# Side-chain changes in a nanobody against a bacterial aminotransferase

The target was a probable branched-chain-amino-acid aminotransferase from a Rhodospirillaceae bacterium.

Target sequence: MSTARYSMLSQVDDWSSGAAWVDGKFVPAGLAAVSVFDWGFTRSDVTYDVVHVWRGQFFRLADHISRFRRSVAGLRMELRLSDIELSEILHGCVRRSGLRDAYVAMILTRGEPNPKWPKRLPSAFKGSNKLVC

Starting nanobody, the initial template, numbered sequentially: QVQLVESGGGLVQPGGSLRLSCAASGSTSDIFTMGWYRQAPGEQRESVASMFADGDTMYADSVKGRFTISRDNAKNTVALQMNSLKPEDTAVYYCHATADGPDSFKRYWGQGTQVTVSS

Backbone model:
Amino acid sequence: MSTARYSMLSQVDDWSSGAAWVDGKFVPAGLAAVSVFDWGFTRSDVTYDVVHVWRGQFFRLADHISRFRRSVAGLRMELRLSDIELSEILHGCVRRSGLRDAYVAMILTRGEPNPKWPKRLPSAFKGSNKLVC
Amino acid sequence: QVQLVESGGGLVQPGGSLRLSCAASGSTSDIFTMGWYRQAPGEQRESVASMFADGDTMYADSVKGRFTISRDNAKNTVALQMNSLKPEDTAVYYCHATADGPDSFKRYWGQGTQVTVSS
């Protein structure tokens, strides 16, 4: 049974099929994007973890965050958010979507290289890792 | 528009306990997280514990098993029970609340209360 939905009075946004956090902001899922030059796309230099939401509650969120951080460390990437801040983002996505049954992904990519990327040696990355949720 | 009122800080010996409390008032309908951050001298403010509207809790690794966040039956009130306190827990503890903004968050902060753990 789908959750009854309020209508966001923003006439251009449809949050009902999901929400994402990209580049420090919440956006409707249909508008979420990463650059095709992001190494998560071009080199599969990415990790993620997915957590289930059932009846409006996350299932084992802390365990999933811990596993996500282990994966991030294994790729030698840096997530500069606390577990609490990450949890706030994930809850924010669920709250804005209005969904009570969902899967929510935490995704960290290597990111798009420095402005000089097309000319940089492929073996070196300089830039910031990118969180997408 | 949201006010956070804190209580409970003080001086204790190592191994001791303190209980902090924080109540939110004002335009509280959009608050979905309440909890605690702390800041020791010369360090960056760090998250300690949070209670989400759905009952989820999150803790910093350094306090797991020793600190417990709970929601009081009073509306929009959270408490932090701090047990087995260590000198490294000495800091100013800030109540915080997080609400939705247009495309990100709004955060509200209390004035802070000093917790000192010293023999």

All structures, and all verdicts on whether a change strengthened, weakened or maintained binding, came from computation rather than measurement.

## 1. D100→N and F105→S

Changing D100→N and F105→S in the nanobody's CDR3 was predicted to impair binding severely. In the template, D100 formed a salt bridge with target R95, while F105 lay against target W21, F26, E88 and I89. The variant could not be placed reliably on the target. Loss of the charge, the hydrophobic ring or both may have been responsible.

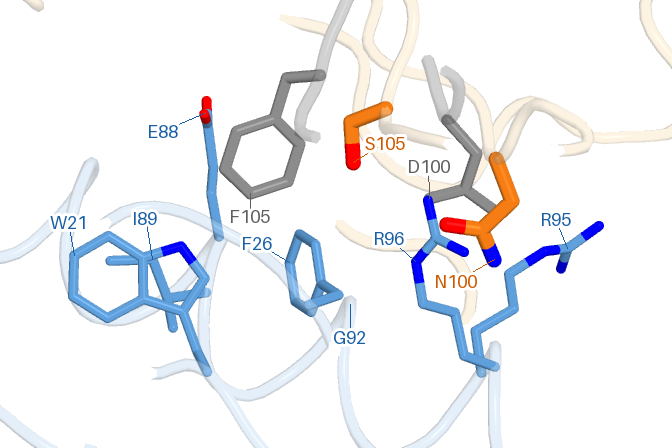
D100→N and F105→S near target F26, I89 and R95, with old side chains gray, new ones orange and target residues blue. Here and below, any dashes link polar atoms that lie close in one sampled model; the description keeps to bonds found in a majority of the models.

## 2. D100→E and G101→L

Together, D100→E and G101→L were predicted to be damaging. The longer glutamate paired with target R96 as well as R95, and L101 kept glycine's backbone hydrogen bond to R96. Elsewhere, however, binder D54 lost its backbone bond to target Q57, and binder D103 fitted less closely against target K25. The added ion pair may have come at the expense of the wider fit.

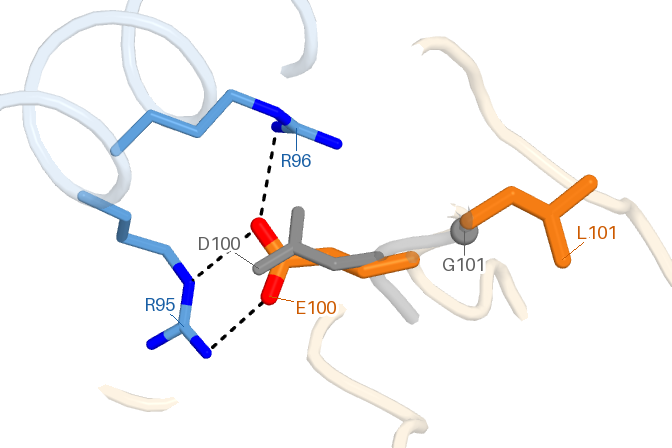
D100→E and G101→L beside target R95 and R96.

## 3. S29→A and F32→L

The CDR1 changes S29→A and F32→L were predicted to impair binding. F32 had rested against target E88 and R95, whereas leucine retained only R95. Yet the backbone of A29 gained a hydrogen bond to R95, which serine had merely grazed, and binder D30 and T33 made new polar contacts with R95 and E88, respectively. The contacts offered no clear explanation for the decline.

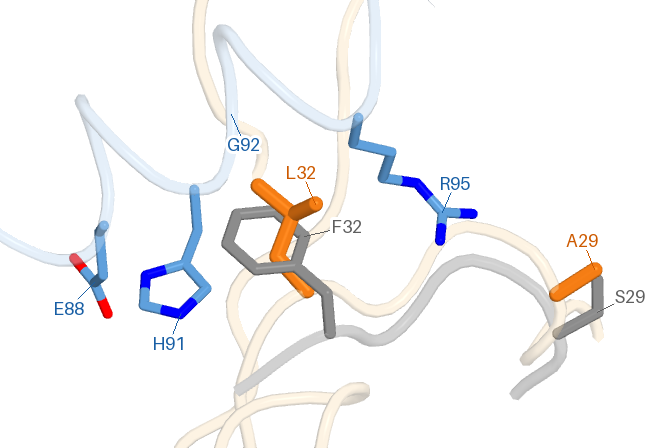
S29→A and F32→L near target E88 and R95.

## 4. F52→Q and F105→I

F52→Q in CDR2, combined with F105→I, was predicted to be tolerated, and the template was retained. F52 had covered target S87, E88 and H91, of which glutamine kept only H91. Isoleucine held target F26 and E88 but gave up W21 and I89. New contacts from binder M58 to target L61 and binder D100 to target R96 may have compensated. Neither ring appeared indispensable.

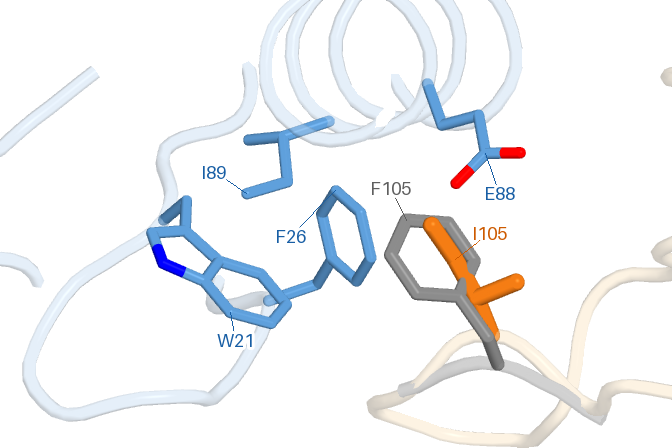
F105→I beside target W21, F26, E88 and I89.

## 5. F52→K and D54→L

Binding was predicted to suffer when F52→K was paired with D54→L in CDR2. Lysine stayed against target H91 and hydrogen-bonded to S87, but lost the ring's contact with E88. D54 had made hydrogen bonds to target Q57 and H91, whereas leucine only brushed Q57. Since the previous variant tolerated losing F52, the nonpolar residue at 54 was a plausible cause, though the lysine could not be excluded.

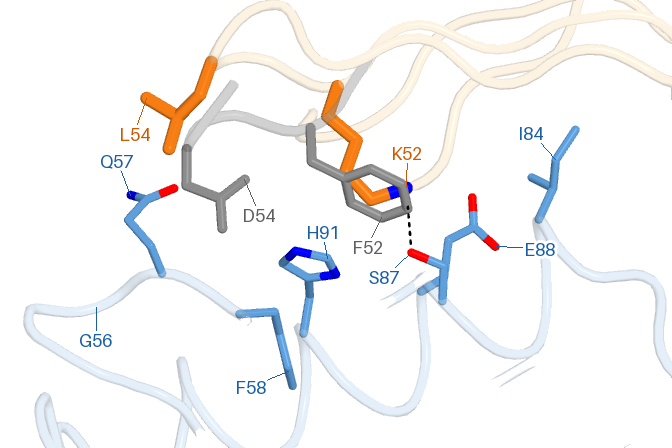
F52→K and D54→L near target Q57, S87 and H91.

## 6. F32→Y and R107→Y

With F32→Y in CDR1 and R107→Y in CDR3, binding was predicted to be essentially unchanged, so the template stood. Y32 remained against target R95 but not E88. Y107 scarcely reached E88, with which arginine had formed a salt bridge. That ion pair seemed dispensable, perhaps because water competes well for surface charges.

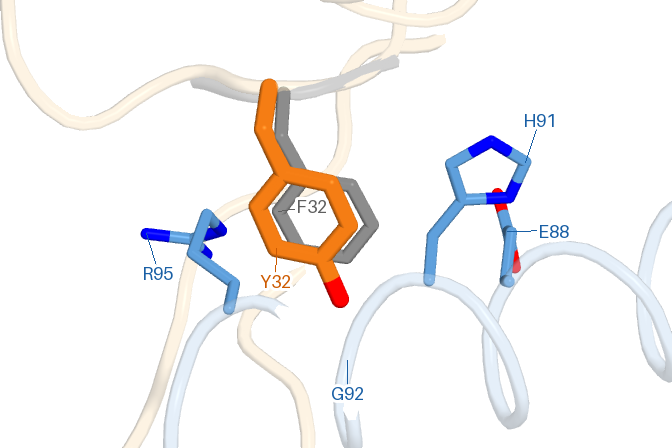
F32→Y beside target E88 and R95.

## 7. G101→L and D103→Y

G101→L with D103→Y was predicted to improve binding greatly, and this variant became the template. Position 101 again kept its backbone bond to target R96. Tyrosine at 103 gave up aspartate's salt bridge with target K25, but lay against target D13 and W15, hydrogen-bonded to D13 and preserved the main-chain bond to F26. An aromatic ring bearing a hydroxyl suits such neighboring tryptophan and acidic residues. The new contacts pointed to Y103, although its effect was not separated from that of L101.

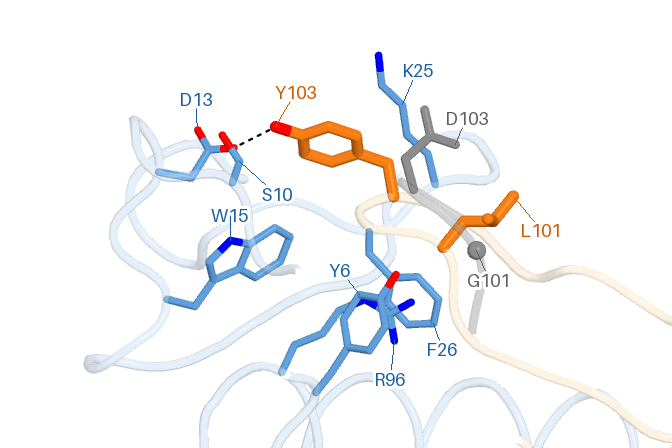
G101→L and D103→Y near target D13, W15, K25, F26 and R96.

## 8. M58→Q and D100→E

M58→Q in CDR2, together with D100→E, was predicted to be highly damaging. Methionine had spread across target A62, D83, I84 and S87; glutamine offered just a hydrogen bond to S87. E100 kept the salt bridges that D100 now made with target R95 and R96, but exchanged close contact with Y6 and R96 for R95. As in variant 2, binder D54 lost its bond to target Q57. Both reduced nonpolar burial and the longer acid may have contributed.

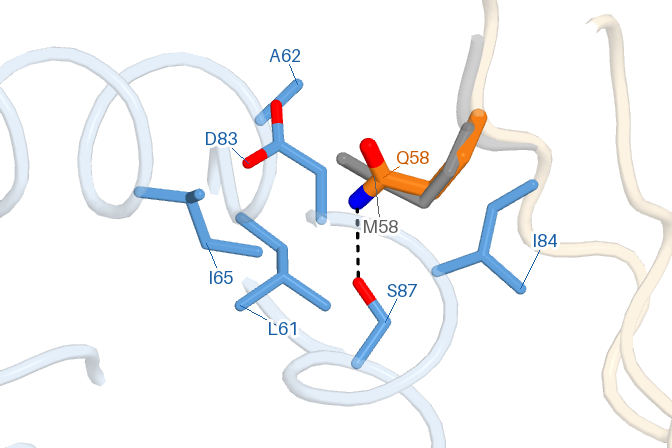
M58→Q near target A62, D83, I84 and S87.

## 9. Y59→G and D100→Y

Severe impairment of binding was predicted for Y59→G in CDR2 with D100→Y. No dependable model of the complex emerged. Tyrosine could not reproduce aspartate's charge pairing with target R95 and R96. Y59 had made only marginal contact with target I84, but glycine there might have loosened the nanobody's own structure.

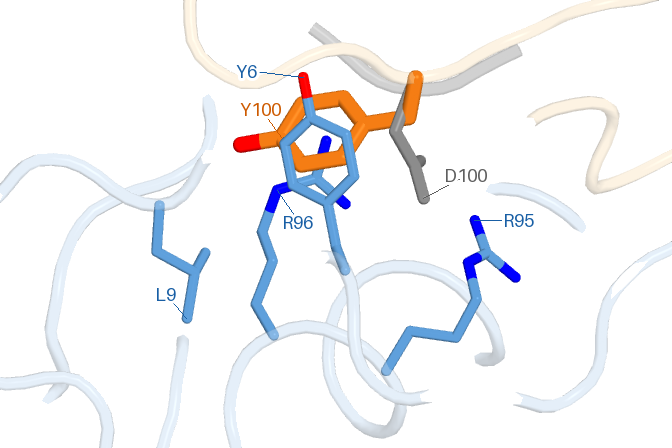
D100→Y near target R95 and R96, with the variant superimposed on the template's pose.

## 10. F32→I and L101→V

The pair F32→I and L101→V was predicted to impair binding. Isoleucine still met target E88 and R95, and valine preserved the backbone bond to R96. Farther away, binder S47 lost a hydrogen bond to target S82 and binder D56 lost close contact with target H91. Both new residues branch at the β-carbon, which may have constrained their loops, but the local contacts did not explain the result.

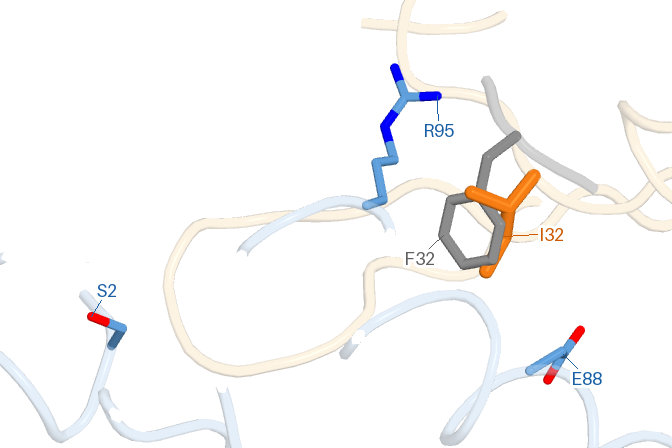
F32→I beside target E88 and R95.

## 11. F32→L and T33→L

Introducing F32→L and T33→L in CDR1 was predicted to be advantageous, and both changes entered the template. L32 added target H91 to the ring's contacts with E88 and R95. Threonine had hardly met target E88, whereas L33 reached the nonpolar target I84. Framework S47 lost its target contacts, but binder D61 no longer sat near the like-charged target D83. Since F32→L had also appeared in the less favorable variant 3, its value probably depended on context, or the gain came from L33.

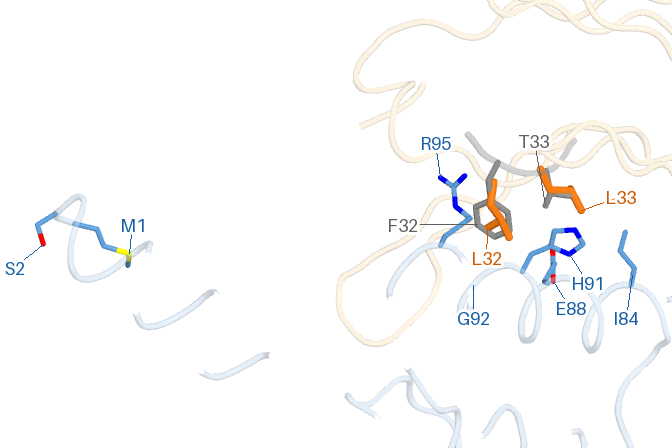
F32→L and T33→L near target I84, E88, H91 and R95.

## 12. T98→I and S104→P

In CDR3, T98→I with S104→P was predicted to be very damaging. T98 had hydrogen-bonded to target E88, and the backbone of S104 to target R96. The variant's position on the target was too uncertain to assign contacts. Proline lacks an amide hydrogen and restricts the backbone, so it may have distorted the loop; isoleucine's bulk was another possibility.

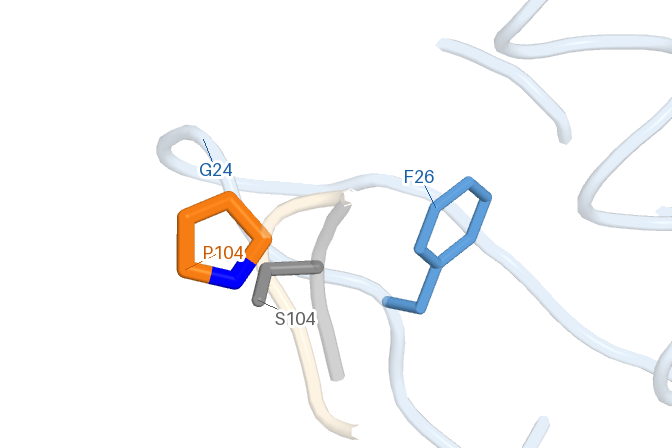
S104→P near target G24 and F26, with the variant superimposed on the template's pose.

## 13. D54→N and T98→V

D54→N with T98→V was predicted to improve binding, and the template took on both. Asparagine kept the backbone bond to target Q57 and traded aspartate's hydrogen bond to H91 for one to the backbone of target G56. Unlike a carboxylate, its amide can donate to a carbonyl. Valine, similar in shape to threonine, lost the hydrogen bond to target E88 and made only slight contact, suggesting that this bond was unnecessary. Binder L33 also lost contact with target I84.

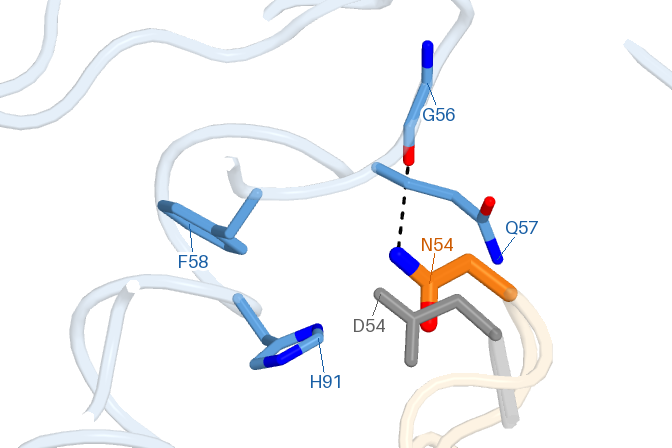
D54→N beside target G56, Q57 and H91.

## 14. S50→V and F105→M

Little difference in binding was predicted for S50→V in CDR2 with F105→M, and neither was adopted. Valine settled against target I84, which serine had only skimmed. Methionine maintained contact with target F26 and E88 but not I89. A small gain and a small loss may have canceled.

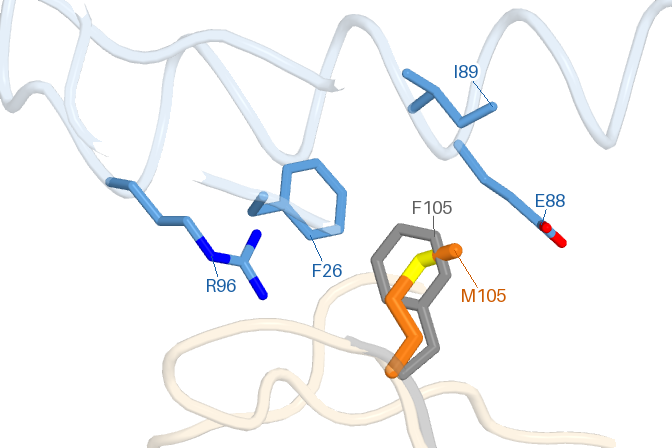
F105→M beside target F26, E88 and I89.

## 15. Y103→I and F105→N

Y103→I with F105→N was predicted to impair binding sharply. I103 kept the main-chain bond to target F26 but lost tyrosine's contacts with D13 and W15. N105 stayed against F26 and hydrogen-bonded to target R96, but left E88 and I89. The new bond apparently could not replace the surface both rings had covered.

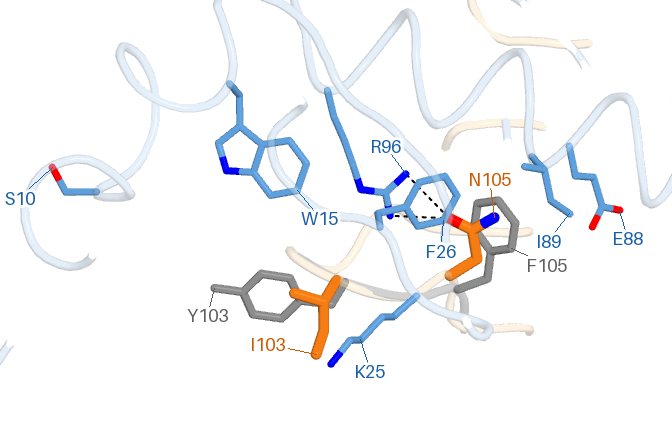
Y103→I and F105→N near target W15, F26, I89 and R96.

## What the target favored

Variant 13 was the best overall and was predicted to bind far better than the starting nanobody. It carried F32→L, T33→L, G101→L, D103→Y, D54→N and T98→V.

Final sequence: QVQLVESGGGLVQPGGSLRLSCAASGSTSDILLMGWYRQAPGEQRESVASMFANGDTMYADSVKGRFTISRDNAKNTVALQMNSLKPEDTAVYYCHAVADLPYSFKRYWGQGTQVTVSS

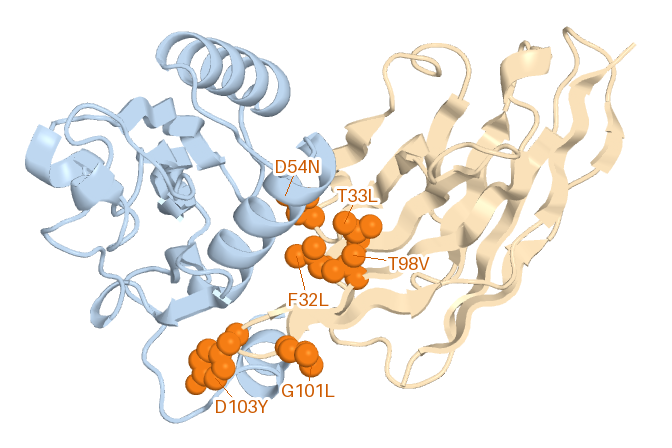
The final complex, with the target pale blue, the binder pale orange and side chains that differ from the start as orange spheres.

Because changes came in pairs, preferences at individual positions remained inferences. In CDR3, the predictions favored aspartate at 100 against target R95 and R96, tyrosine at 103 against target D13 and W15, and a sizable hydrophobic residue at 105 against target F26. They also favored a loop able to maintain its backbone bonds to target R96 and F26.

Along the target helix from D83 to R95, the preferred binder had leucines at 32 and 33, valine at 98 and methionine at 58, while F52 and R107 seemed replaceable. At 54, asparagine suited the target backbone at G56 and Q57.

The predictions argued against replacing D100, even with glutamate, and against small polar residues at 105, proline at 104, leucine at 54, glutamine at 58 or glycine at 59. Extra hydrogen bonds and salt bridges were not, by themselves, a reliable sign of better predicted binding.